Designing a minibinder against a DUF1894 protein

A tyrosine near the end of the target's chain stands out at this site, its ring meeting the first and third helices of a 64-residue minibinder. The target is a DUF1894 domain-containing protein from Methanomicrobiales. All structures and binding outcomes here are computed; none is measured.

Target sequence: MMQGGRDLSPERITVSEDVVSYVEGRDCDFRVCTSCGGPILLPIAVKSPKYTDVQVRAGRRTIYISMYQAPYLDTIGMEMVPSYYRE

Starting binder: SEEESTIEGARLLQQGDPKAFMRILRAAERAHARAGGRRRRNLREFIAALKALFFDYLIDVAQQ

Structure prediction before any mutation:
């Protein structure tokens, strides 16, 4: 079991309550994607997870995060959800 | 909608059709240039998502 990266623990990352409600309402799993403006939360149909991704629970769903990004991400908040996905 | 177009854009790149993808991106950029207010913000975020998809596509192509 890999313990070398203490920052890779999925329990360290908090998913805000509004994101949990959003993700469960969308009835699919999501991935944190990298962009010039910061992280973006998109469905896995749009951006497929990699086998190395960290998996974070969001209610009954899963949010996938790059193992390179996960150590630097403390919270998954609604600012990561594009506005056109909320309408 | 922008949501449907995001999925379509991803599908086009998965199928190796970057020309069709670029038509979506260019149309979004034209719409953004004309838009104001909330629609302009939505289009900005849509364009950012499309550009992120295209960047990953280019990396994938380079790494065959």
């Amino acid at each position: 079991m890999m313990q070398g990266g203490r920052d890779l623990s999925p329990e360290r990352i908090t998913v805000s309550e509004d994101v949990v409600s959003y993700v469960e309402g969308r009835d699919c799993d999501f991935r944190v994607c990298t962009s010039c403006g910061g992280p973006i939360l998109l469905p896995i149909a749009v951006k497929s997870p990699k086998y190395t991704d960290v998996q974070v629970r969001a209610g009954r769903r899963t949010i996938y995060i790059s193992m390179y990004q996960a150590p630097y991400l403390d919270t998954i908040g609604m600012e990561m959800v594009p506005s056109y996905y909320r309408e | 909608s922008e949501e449907e177009s995001t999925i379509e854009g991803a599908r086009l790149l998965q199928q190796g059709d970057p020309k069709a993808f670029m038509r979506i991106l260019r149309a979004a950029e034209r719409a953004h240039a004309r838009a104001g207010g909330r629609r302009r913000r939505n289009l900005r975020e849509f364009i950012a998502a499309l550009k992120a998809l295209f960047f990953d596509y280019l990396i994938d192509v380079a790494q065959q």

That tyrosine is the target's Y84. Each variant mutates the binder and is compared with the baseline, the best design so far.

1. Problem: Binder F46, in helix 3, rests against target Y84. What does F46→Y do? Solution: The variant ranks far lower, and no reliable binding pose emerges. The added hydroxyl may be hard to accommodate where the rings meet.

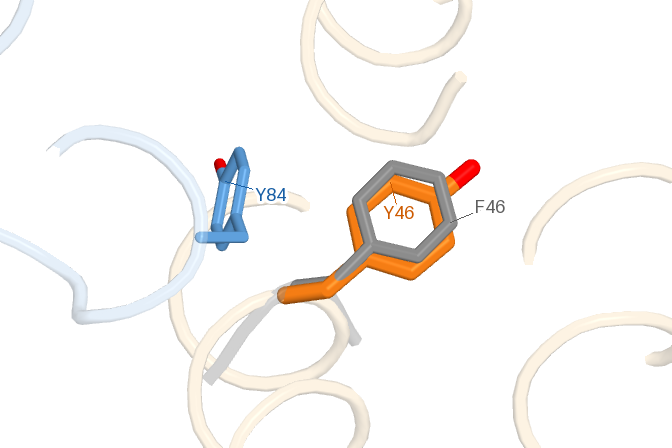
F46→Y beside target Y84, with the old side chain gray, the new one orange and target residues blue. Dashes in these pictures mark polar contacts in a single prediction; some don't hold up in repeat predictions, and the text doesn't count them.

2. Problem: Binder A10, in helix 1, touches target V46. How does A10→L fare? Solution: It is expected to hurt greatly. The binder can no longer be placed with confidence, perhaps because leucine needs more room than this target loop allows.

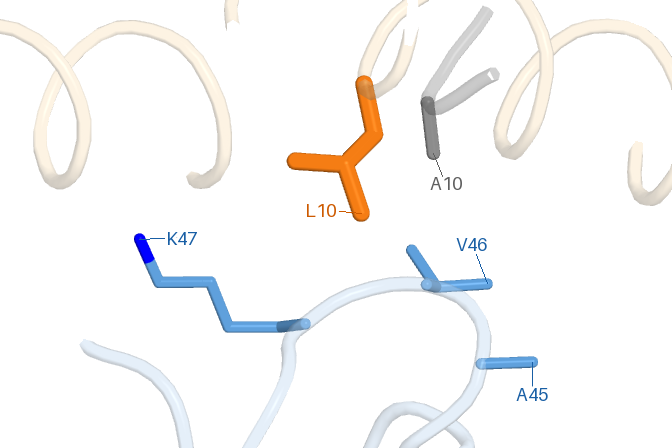
A10→L with target A45, V46 and K47.

3. Problem: Binder D56, in helix 3, lies against target K47 and forms a salt bridge with it. What follows from D56→E? Solution: The modelled interaction gets much stronger, and this variant becomes the baseline. Glutamate keeps those contacts, adding a salt bridge to target R31 and a hydrogen bond to the backbone of target T34. Its extra methylene probably brings the same charge within reach of more partners.

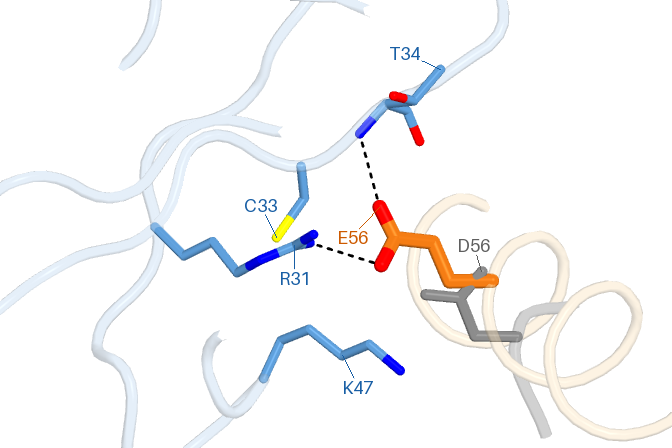
D56→E with target R31, C33, T34 and K47.

4. Problem: Binder E45, in helix 3, contacts target P82, S83 and Y84, hydrogen bonding to the serine's side chain and backbone. Where does E45→V rank? Solution: Far lower. Valine still touches target P82 and Y84 but cannot make those hydrogen bonds, a likely cause of the drop. Elsewhere, binder N42 stops packing against target Y84, and binder E56 loses its bridge to target R31.

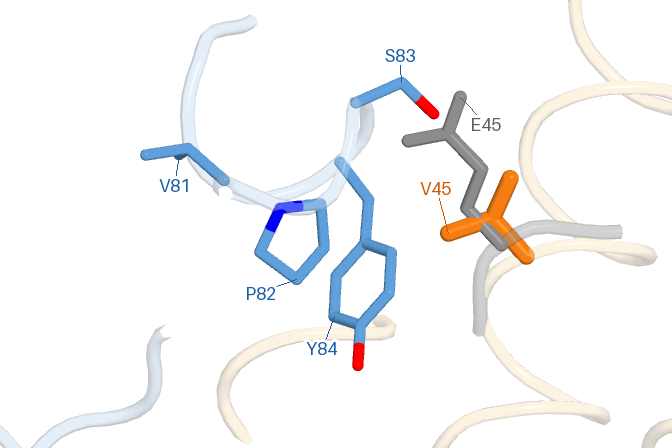
E45→V with target V81, P82, S83 and Y84.

5. Problem: Binder A52, in helix 3, sits against target S35. What happens with A52→T? Solution: The modelled interaction gets much weaker. Threonine only grazes target T34 and S35, while binder E45 loses a hydrogen bond to target S83 and binder E56 loses its links to target R31 and T34. The branched side chain may nudge the helix out of position.

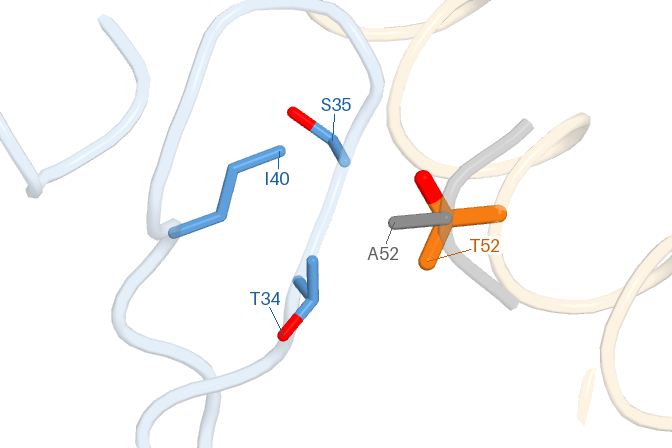
A52→T with target T34, S35 and I40.

6. Problem: Binder A49, in helix 3, makes only faint contact with target I40 and Y84. What comes of A49→W? Solution: The variant falls far below the baseline and yields no dependable pose. Light contact need not mean spare room, and tryptophan is probably too large here.

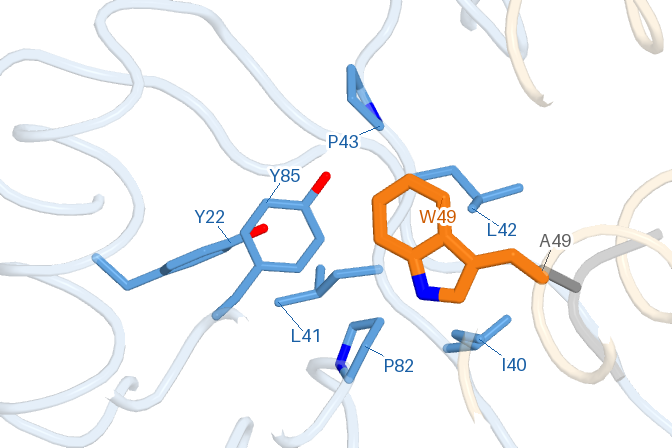
A49→W with target residues including I40, L42, P82 and Y85.

7. Problem: The baseline still has binder A52 against target S35. How does A52→Y compare? Solution: It ranks far lower, with the binder's placement uncertain. Together with the threonine result, this suggests a tight limit on size.

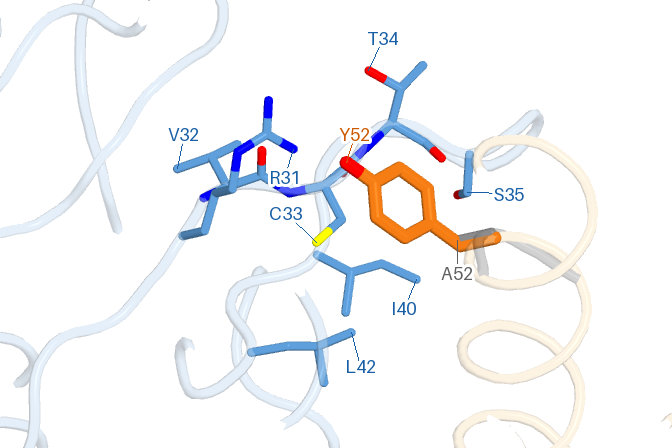
A52→Y laid onto the earlier design's pose, with target residues including T34, S35 and I40.

8. Problem: Binder I7, in helix 1, just brushes target V46. What does I7→L change? Solution: The mutation is expected to help and joins the baseline. Leucine settles against target A45 and V46, so its different branching seems to suit this nonpolar patch. Binder E3 also gains contact with target Y84, although binder N42 loses its hydrogen bond to target S83.

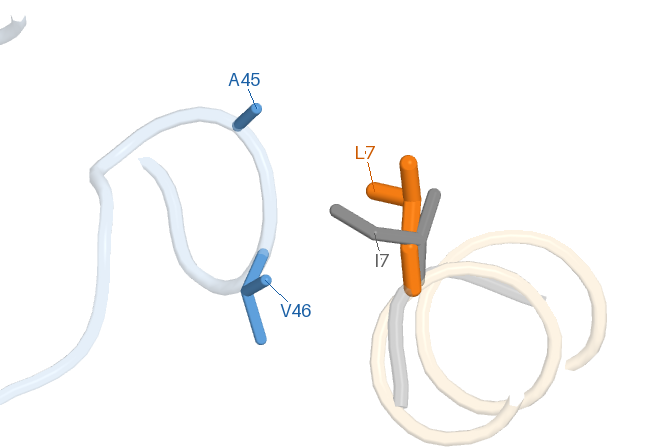
I7→L with target A45 and V46.

9. Problem: Binder E56 now forms a salt bridge with target R31 and leans on target K47. What is the effect of E56→Y? Solution: The ranking drops sharply. There is no trustworthy pose to inspect, but removing a negative charge beside these basic residues is a plausible cause.

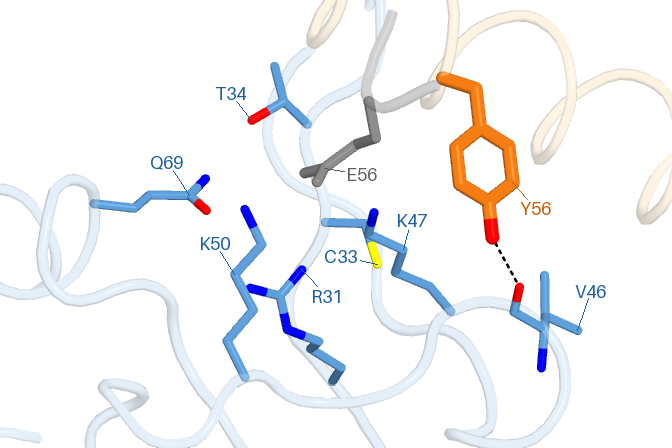
E56→Y with target residues including R31, K47 and K50.

10. Problem: Binder L53, in helix 3, packs against target V46. How does the interface respond to L53→Y? Solution: The modelled interaction weakens greatly, leaving the arrangement of the complex in doubt. A larger, rigid ring with a polar tip may fit poorly where leucine meets valine.

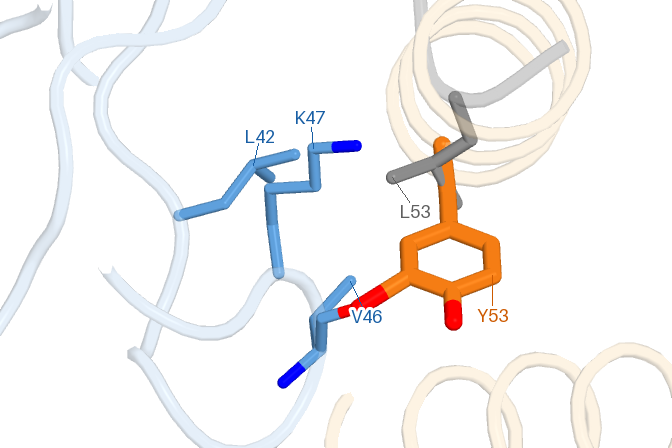
L53→Y with target L42, V46 and K47.

11. Problem: Binder E56 still pairs with target R31 and touches target K47. What about E56→W? Solution: It ranks far lower and gives no convincing pose. Like tyrosine, tryptophan trades charge for bulk, which supports the inference that this position needs an acid.

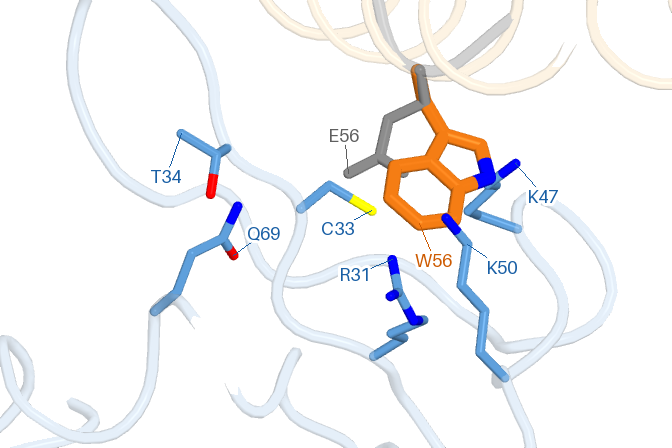
E56→W laid onto the earlier design's pose, with target residues including R31, K47 and K50.

12. Problem: Binder A10 remains in contact with target V46. Where does A10→S land? Solution: About level with the baseline, so alanine stays. Serine keeps the contact and hydrogen bonds to the backbone of target V46. Losses elsewhere may offset that gain: binder N42 gives up a hydrogen bond to target E87, and binder E45 its packing against target Y84.

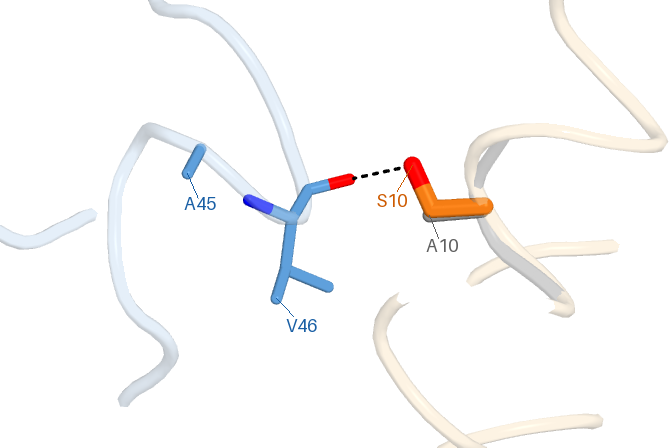
A10→S with target A45 and V46.

13. Problem: Binder E45 lies along target P82, S83 and Y84, with hydrogen bonds to the serine. What does E45→D do? Solution: The variant ranks higher and becomes the baseline. Aspartate touches target P82 and Y84 and keeps the bonds to the side chain and backbone of target S83, while binder N42 regains its own bond to that serine. The shorter acid may let this polar network fit together more comfortably.

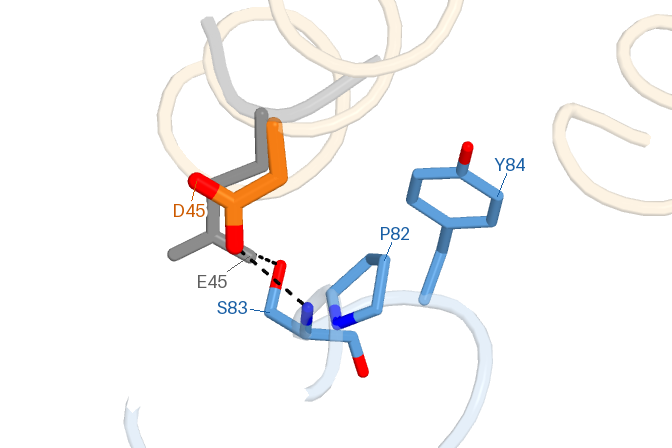
E45→D with target P82, S83 and Y84.

14. Problem: The methyl group of binder A52 lies by target S35. What results from A52→G? Solution: The ranking is essentially unchanged, and alanine is retained. Glycine scarcely reaches target T34 and S35, while binder E56 gains a salt bridge to target K47. Staying small seems to matter more here than the methyl contact itself.

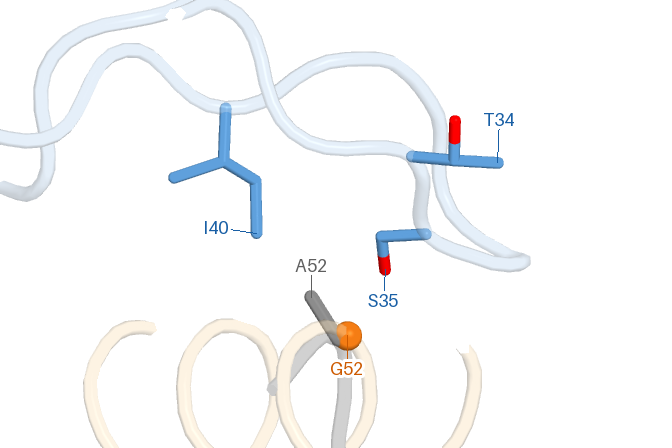
A52→G with target T34, S35 and I40.

15. Problem: Binder R38, in helix 3, rests against target E87 in a salt bridge. How does R38→K fare? Solution: The modelled interaction holds about steady, and the baseline keeps arginine. Lysine reproduces the packing and the bridge, suggesting that either positive side chain serves.

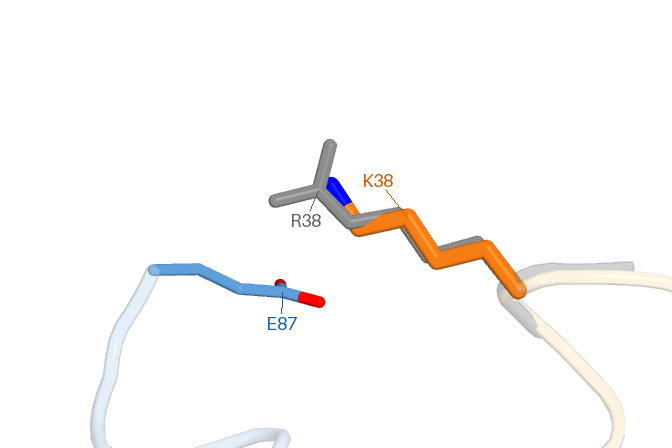
R38→K with target E87.

16. Problem: Binder E3, in helix 1, forms a salt bridge with target R26 and contacts target Y84 and Y85. What follows from E3→D? Solution: It is expected to hurt, so glutamate stays. Aspartate still touches the tyrosines but loses the bridge, probably because it is too short to reach the arginine.

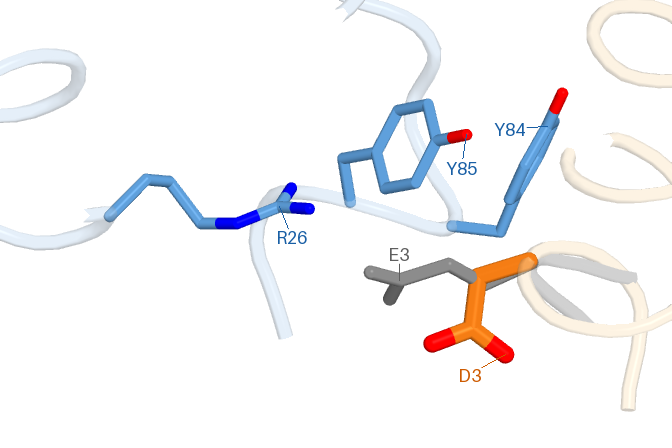
E3→D with target R26, Y84 and Y85.

The best design overall carries I7→L + E45→D + D56→E. It ranks far higher than the start, and its interface is predicted with confidence.

Final binder: SEEESTLEGARLLQQGDPKAFMRILRAAERAHARAGGRRRRNLRDFIAALKALFFEYLIDVAQQ

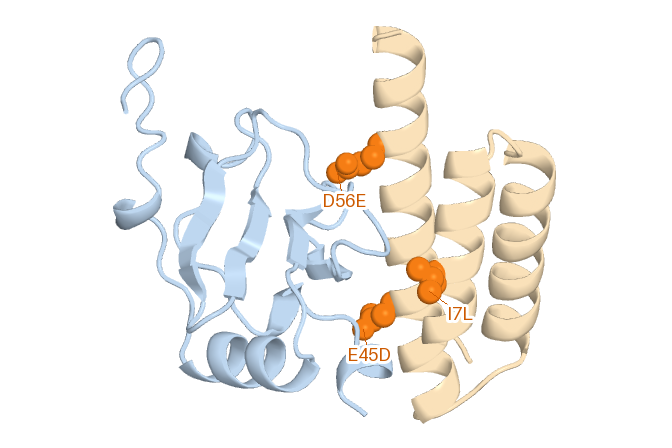
The final complex, with the target pale blue, the binder pale orange and side chains that differ from the start as orange spheres.

What does this target want from a binder? The predictions favor acids whose length matches their surroundings. Glutamate at binder position 56 reaches target R31 and the T34 backbone, glutamate at 3 reaches target R26, and aspartate at 45 hydrogen bonds to target S83. At binder position 38, either arginine or lysine can pair with target E87. The final model also has binder D60 bridging to target K47 and K50, and binder E2, T6 and N42 meeting target Y84, though no variant tests these positions.

For nonpolar contacts, the predictions favor phenylalanine at binder position 46 against target Y84, and leucines at 7 and 53 around target V46. They prefer small side chains where the helices appear to run close to the target: alanine or serine at binder position 10, alanine at 49, and alanine or glycine at 52. The binder mutations they weigh against are added bulk at those close approaches, tyrosine at 46 or 53, valine at 45, an aromatic ring at 56, and the shorter acid at 3 or 56.